The target is the N-terminal domain-containing protein of the co-chaperone DjlA type from Clostridium.

Target sequence: MFLNELSRELGTAYINLLVEFALVDDKVEEQEKELIERALKEMNMENFDLEEVSHEETINIIKNAGGRIINIVFFELTRVALADAEYEMSEVRFLDDLAEELNISRVKRFQMADYFYKHSEYDEGDIESQESAKIEAQAFLN

Starting minibinder sequence: SLLSRMEKDAAFMLFFVQNSPGYDREDLRAFRRLFNRVARDLDAALTGREYGYYSPRERRRLAAVREVMKKVERGIRREEREERERRRARQ

The two are predicted to dock like this:
Amino acid sequence: MFLNELSRELGTAYINLLVEFALVDDKVEEQEKELIERALKEMNMENFDLEEVSHEETINIIKNAGGRIINIVFFELTRVALADAEYEMSEVRFLDDLAEELNISRVKRFQMADYFYKHSEYDEGDIESQESAKIEAQAFLN
Amino acid sequence: SLLSRMEKDAAFMLFFVQNSPGYDREDLRAFRRLFNRVARDLDAALTGREYGYYSPRERRRLAAVREVMKKVERGIRREEREERERRRARQ
Repeated sequence: MFLNELSRELGTAYINLLVEFALVDDKVEEQEKELIERALKEMNMENFDLEEVSHEETINIIKNAGGRIINIVFFELTRVALADAEYEMSEVRFLDDLAEELNISRVKRFQMADYFYKHSEYDEGDIESQESAKIEAQAFLN
Repeated sequence: SLLSRMEKDAAFMLFFVQNSPGYDREDLRAFRRLFNRVARDLDAALTGREYGYYSPRERRRLAAVREVMKKVERGIRREEREERERRRARQ
């Protein structure tokens, strides 16, 4: 939804987090590829070669980009986690650790969870519903 | 599916009540809003016409969500009491 706002450097950082998430979620290689390919398409990053970046460096890149970018990265990763049929406590712990590293407030965490619960049909391609949902998300991403 | 979403958000909320650093009023307002939304859907699923259409497995999953939500509500109530006590101690 908001991945197209990420620069190439920030998009690379997001992909590194997505790989970390996929490993925690025990995704098989094909499922990981699909997540990455979908994200790259949304970011308009074709011809991407994965650049290995440490977790610490990934976090620093995102934090230096500022509050809106931090919120977008966390929002989009939460979206991926909640779209998965097999949501486990390890995924919740991964997101909680990430939220602490990125200084995401508990209020924002609850707002995002409530948003995705309310808009569970977001990924089904209803353009009018997606636009209204996108406007609503702006209120807590800024 | 709605059942899967209820399961995910119940697990999310359970983690928060089990790992609380101490929530303030704004945190608890947002937390309670999420809880109430999921609880409303769970109650409708358990008491509504659609209950008869759930498979035995789905009914077991709904029962498990209900048990988690009971734990979550007890945790939220504890956090609300502790927040009120902290607020009063500062006055």

All structures and effects described here come from computation, and none has been measured in an experiment.

The binder replacement Pro21Ser improves predicted affinity over the starting design. Proline at this loop position only grazes target Arg106, whereas serine forms a backbone hydrogen bond with it, and nearby binder Tyr23 gains contact with target Phe110. Removing the proline ring probably lets the loop settle into a better fit. This mutant becomes the baseline, the design on which further replacements are made.

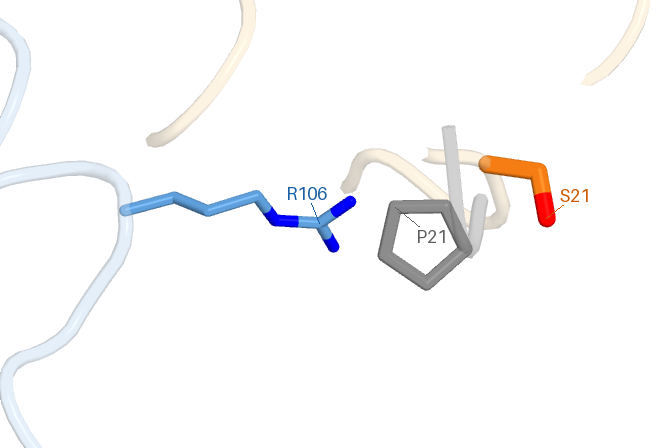
Pro21Ser beside target Arg106, with the old side chain in gray, the new one in orange and the target in blue. Each close-up shows one of several predicted models, with close polar atoms joined by dashes; the text counts only contacts that most of the models share.

As a variant of the baseline, Arg37Glu is a far weaker predicted binder. In helix 2, the arginine forms a salt bridge with target Asp114 and lies against target Tyr117 and Lys118. With glutamate, the binder cannot be placed reliably on the target. The likely cause is that an attraction to Asp114 turns into repulsion between two carboxylates.

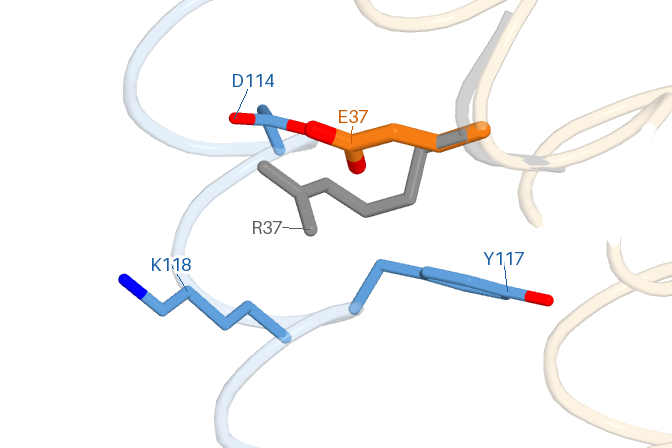
Arg37Glu, superimposed on the baseline pose, with target Asp114, Tyr117 and Lys118.

According to the prediction, Asp27Pro makes the binder worse at holding the target. Proline at this helix 2 position touches target Arg106 and Val107 but cannot supply the aspartate's salt bridge to Arg106. That arginine also loses its contact with binder Phe16 and its backbone hydrogen bond with binder Gly22. Both the missing charge and proline's constraint on the backbone may contribute.

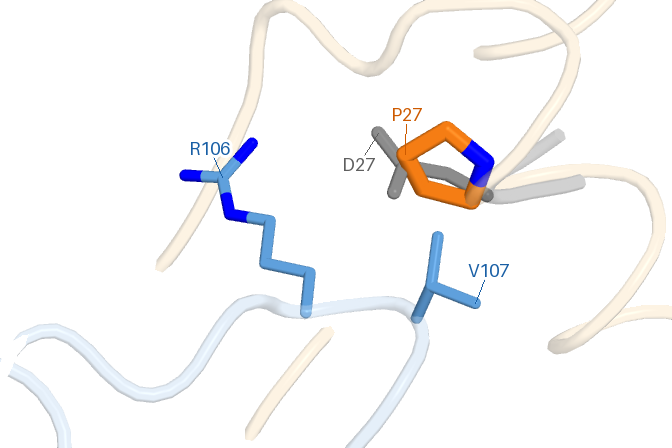
Asp27Pro with target Arg106 and Val107.

With Ser20Leu, predicted affinity stays about level with the baseline. The loop serine hydrogen-bonds to target Arg106, while leucine only brushes that residue and target Asp96. Binder Phe16 and Gly22 again lose their interactions with Arg106, which suggests that these are dispensable or compensated here. Serine is kept.

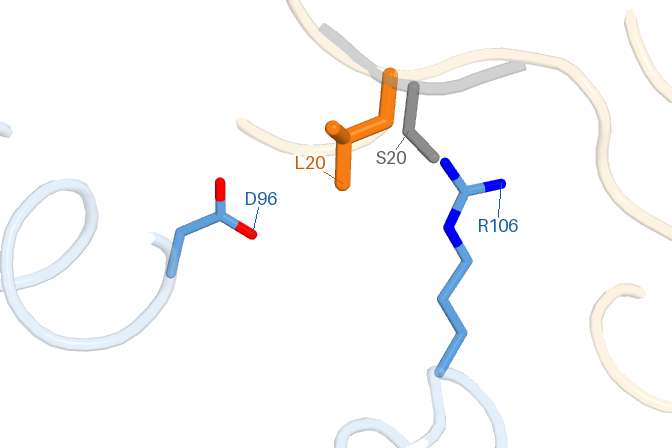
Ser20Leu with target Asp96 and Arg106.

The Arg77Glu mutant is modelled as binding about as effectively as the baseline. Neither side chain at this helix 4 position makes lasting contact with the target, which is presumably why a charge reversal matters so much less here than at position 37. The replacement is not carried forward.

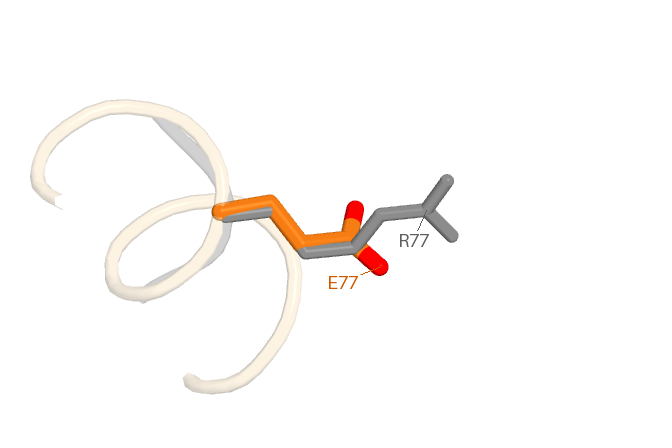
Arg77Glu, with no target residue near enough to be drawn.

By the prediction, Phe16Trp makes the binder better at holding the target. In helix 1, phenylalanine touches target Arg106, Arg109 and Phe110, and tryptophan keeps the contacts with Arg109 and Phe110. A helical turn away, binder Phe12 leaves target Arg109, Phe110 and Ala113 for the aliphatic Leu82 and Val92. The benefit may come from this rearrangement more than from the larger ring itself. The baseline now carries Pro21Ser + Phe16Trp.

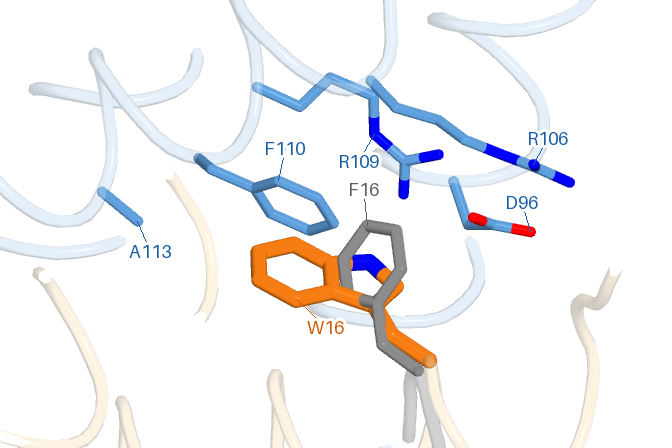
Phe16Trp among target Asp96, Arg106, Arg109, Phe110 and Ala113.

Leu34Asn greatly diminishes predicted affinity relative to this baseline. The helix 2 leucine rests against target Ala113 and Asp114, whereas the asparagine mutant yields no dependable model of the complex. A shorter, polar amide would be expected to fill the space poorly and to give up water without finding adequate hydrogen-bond partners.

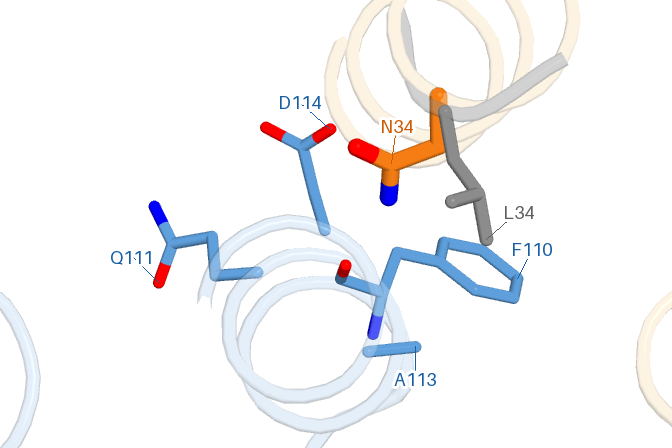
Leu34Asn, overlaid on the baseline pose, with target Phe110, Gln111, Ala113 and Asp114.

Compared with the baseline, Ser4Arg is a weaker predicted binder. Serine at this helix 1 position has no persistent partner on the target, while arginine reaches target Ala85. The added contact does not explain the decline, but it shows that touching more of the target need not help.

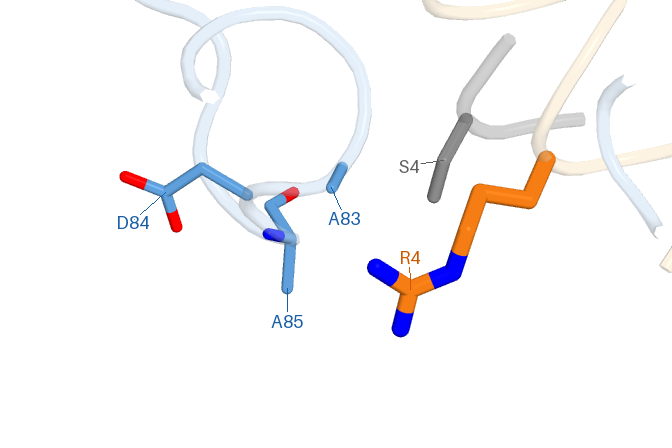
Ser4Arg near target Ala83, Asp84 and Ala85.

In the calculation, Leu34Met loosens the binder's hold on the target. Methionine meets the same target residues as leucine, Ala113 and Asp114, so a change of partners cannot be the reason. Taken with the asparagine result, this suggests that the site prefers both the hydrophobicity and the compact, branched shape of leucine.

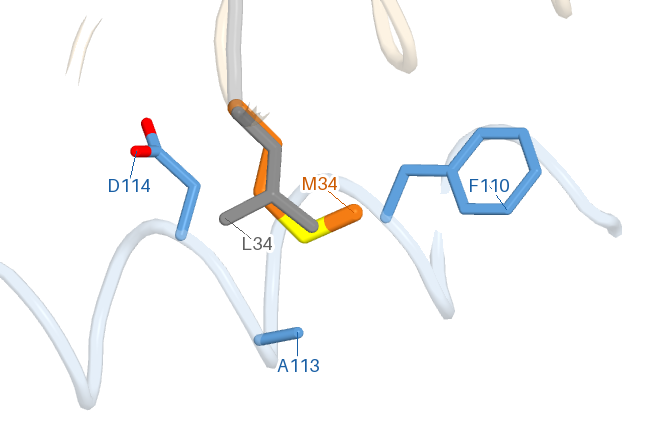
Leu34Met with target Phe110, Ala113 and Asp114.

With Arg5Glu, predicted affinity falls far below the baseline. Arginine extends from helix 1 to lie against target Tyr117 and Ser120, but glutamate finds no stable contact. Binder Lys8 also loses its hydrogen bond to the backbone of target Ala81. A long cationic side chain probably suits the tyrosine ring better than a shorter anion does, and it may help to position the helix.

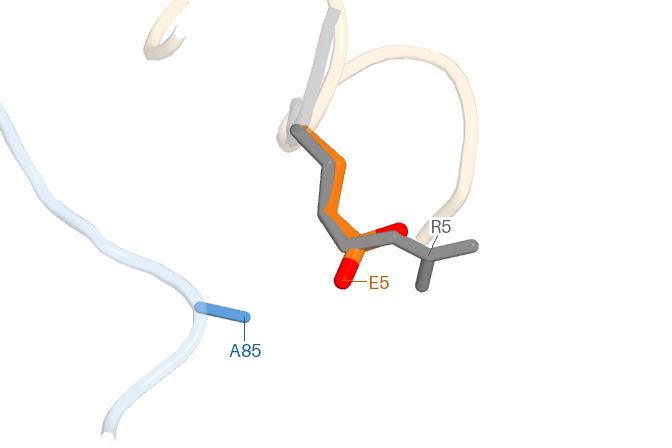
Arg5Glu, with the earlier binder superimposed on the mutant's pose and target Ala85 drawn.

As a variant of the baseline, Leu2Glu is expected to bind more weakly. Leucine near the start of helix 1 makes only glancing contact with target Tyr117, and glutamate does not maintain even that. So small a loss is an incomplete explanation, although the new negative charge may also be unwelcome near target Glu121.

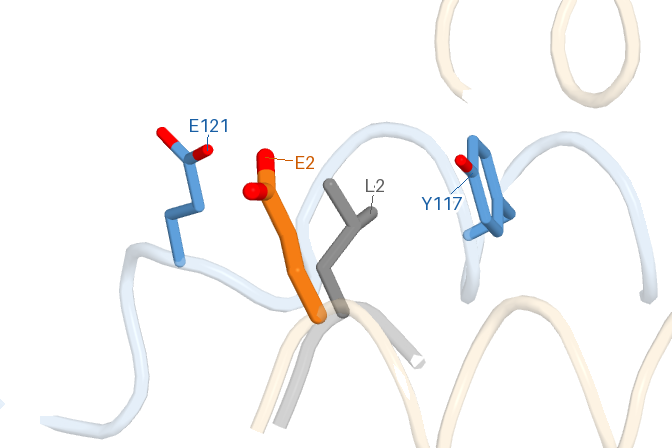
Leu2Glu with target Tyr117 and Glu121.

According to the prediction, Ser20Tyr makes the binder much worse at holding the target. In the present baseline the loop serine only skims target Arg106, yet tyrosine leaves the complex without a well-defined arrangement. Since leucine was tolerated on an earlier baseline, the rigid bulk of the aromatic ring is a likelier cause than the loss of serine.

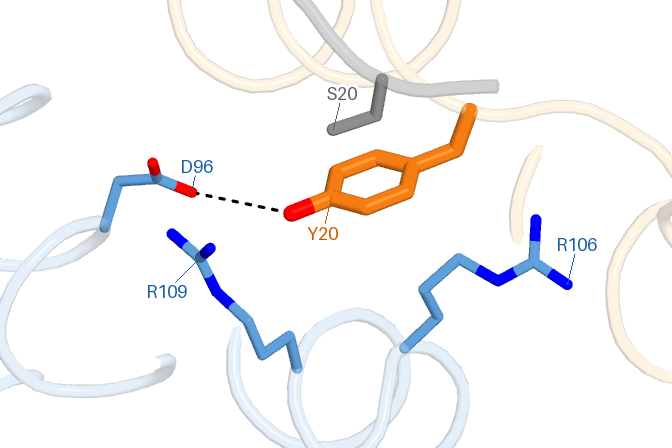
Ser20Tyr with target Asp96, Arg106 and Arg109.

Asp41Trp sharply reduces computed affinity against the baseline. The helix 2 aspartate both touches target Tyr117 and hydrogen-bonds to it, whereas tryptophan keeps the contact without the bond. Binder Asp9 also loses touch with Tyr117, and binder Lys8 loses its salt bridge to target Glu91. A small hydrogen-bond acceptor seems to fit here, while a large ring appears to disturb helix 1 as well.

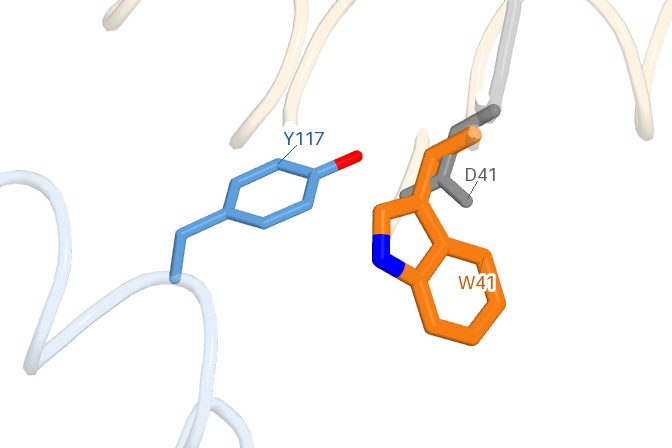
Asp41Trp beside target Tyr117.

The Lys8Leu mutant is predicted to bind about as well as the baseline. From helix 1, lysine hydrogen-bonds to the backbone of target Ala81, Asp84 and Glu86 and pairs with target Glu91. Leucine retains only the packing against target Leu82 and Tyr87, while binder Trp16 shifts from target Arg109 to Ala113. The lysine's polar bonds may do little more than repay the cost of removing water from its charge. Lysine stays in the baseline.

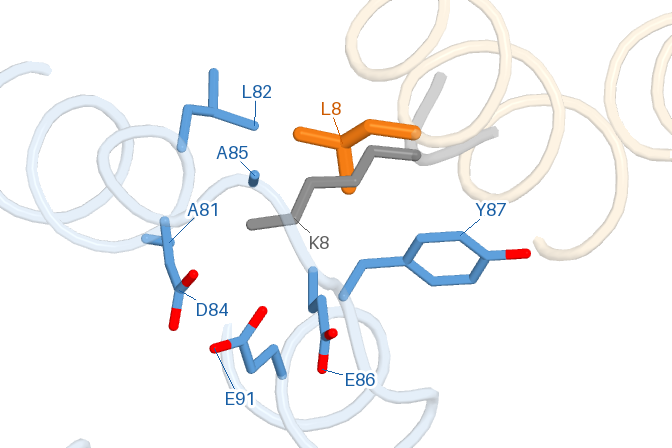
Lys8Leu with target Ala81, Leu82, Asp84, Ala85, Glu86, Tyr87 and Glu91.

In the model, Asp27Trp leaves the binder far less able to hold the target. Aspartate lies against target Arg106 in this baseline, and with tryptophan no convincing bound arrangement emerges. The indole is probably too large for the space, and it offers no negative charge to complement the arginine.

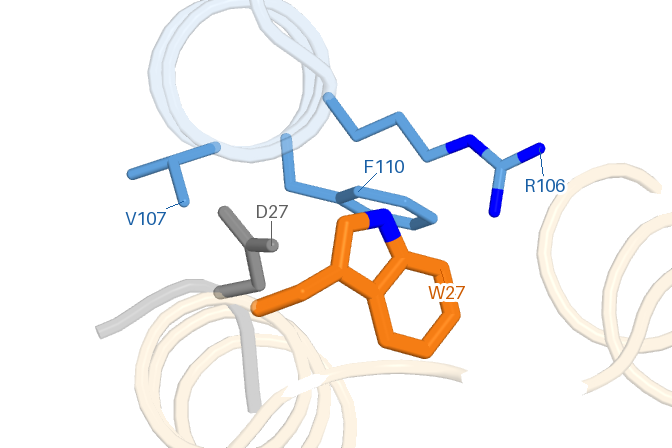
Asp27Trp, placed on the baseline pose, with target Arg106, Val107 and Phe110.

Trp16Asp roughly retains the baseline's predicted affinity. Aspartate still touches target Phe110, but it loses Arg109 and sits near the like charge of target Asp96. Binder Lys8 gives up its bonds to target Ala81, Glu86 and Glu91 and instead bonds to the backbone of Leu82. Meanwhile, binder Arg5 gains a hydrogen bond to the backbone of target Tyr117, and binder Phe12 regains target Arg109. These shifts may offset one another, and an aromatic ring appears not to be essential at position 16. The baseline keeps tryptophan.

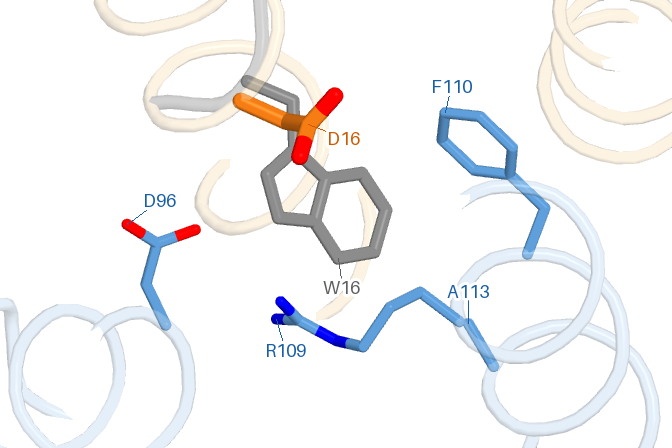
Trp16Asp with target Asp96, Arg109, Phe110 and Ala113.

As a variant of the baseline, Asp9Asn is a stronger predicted binder. Both side chains reach from helix 1 to target Tyr117, and binder Trp16 exchanges target Arg109 for Ala113. The contacts offer no clear explanation, though a neutral amide may be easier to bury beside the tyrosine than a carboxylate of similar size. Asparagine joins the baseline.

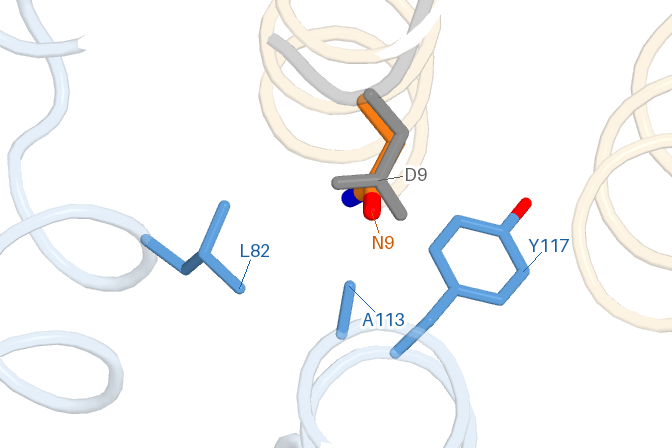
Asp9Asn with target Leu82, Ala113 and Tyr117.

According to the prediction, Asp27Tyr makes the binder far worse at holding the target. Tyrosine touches target Arg106 and Phe110 but forfeits the salt bridge that aspartate makes with Arg106 in this baseline. Binder Phe12 loses target Leu82 and Leu95, binder Trp16 moves from target Ala113 back to Arg109, and binder Leu34 gains target Phe110. As with proline and tryptophan, the result points to a preference for a small acidic residue, and aspartate remains.

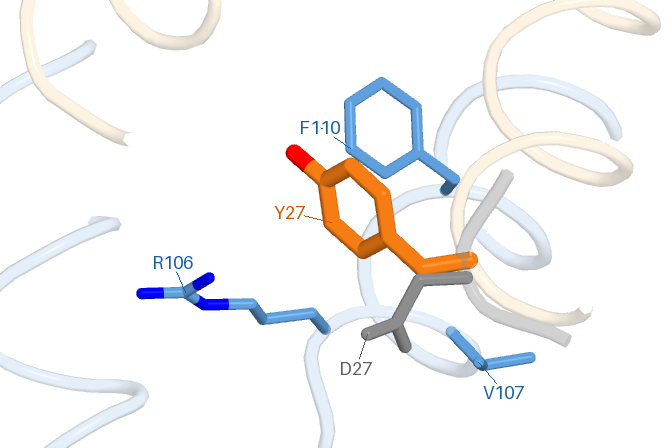
Asp27Tyr with target Arg106, Val107 and Phe110.

The best design of the series is Asp9Asn + Phe16Trp + Pro21Ser. It is predicted to bind far better than the starting design, and its interface is modelled with confidence.

Final sequence: SLLSRMEKNAAFMLFWVQNSSGYDREDLRAFRRLFNRVARDLDAALTGREYGYYSPRERRRLAAVREVMKKVERGIRREEREERERRRARQ

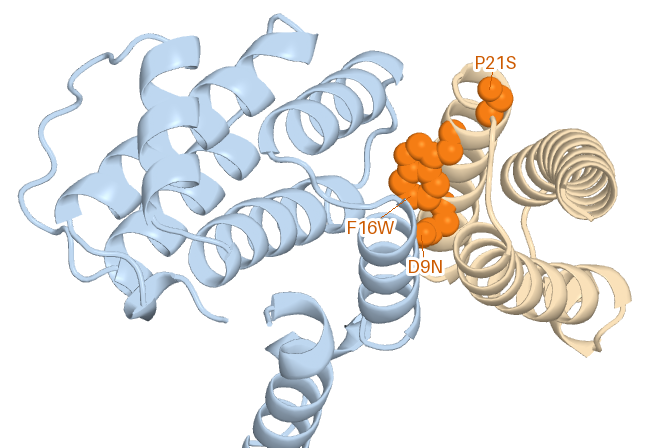
The whole final complex, with the target in pale blue, the binder in pale orange and the side chains of Asp9Asn + Phe16Trp + Pro21Ser as orange spheres.

For this target, the predictions favor hydrophobic packing from two helices, bordered by well-matched polar groups. In helix 1 of the binder, Phe12 covers target Leu82, Val92 and Leu95, and Phe15 lies over the patch around target Met89, although neither is varied here. Binder Trp16 meets target Phe110 and Ala113 and outperforms phenylalanine, but aspartate does about as well as tryptophan. In helix 2, binder position 34 favors leucine over methionine and, by a wide margin, over asparagine.

Among the polar positions, the predictions favor binder Asp27 opposite target Arg106 and binder Arg37 opposite target Asp114. Serine is preferred to proline at binder position 21, where the loop backbone also engages Arg106. Target Tyr117 is best served by a long cationic side chain at binder position 5, a neutral amide at 9 and a small hydrogen-bond acceptor at 41. Binder positions 8 and 20 tolerate leucine, and the remote position 77 tolerates a charge reversal.

The predictions weigh most heavily against glutamate at binder positions 5 and 37, asparagine at 34, and bulky aromatic rings at 20, 27 and 41. They also disfavor glutamate at 2, arginine at 4 and proline at 27.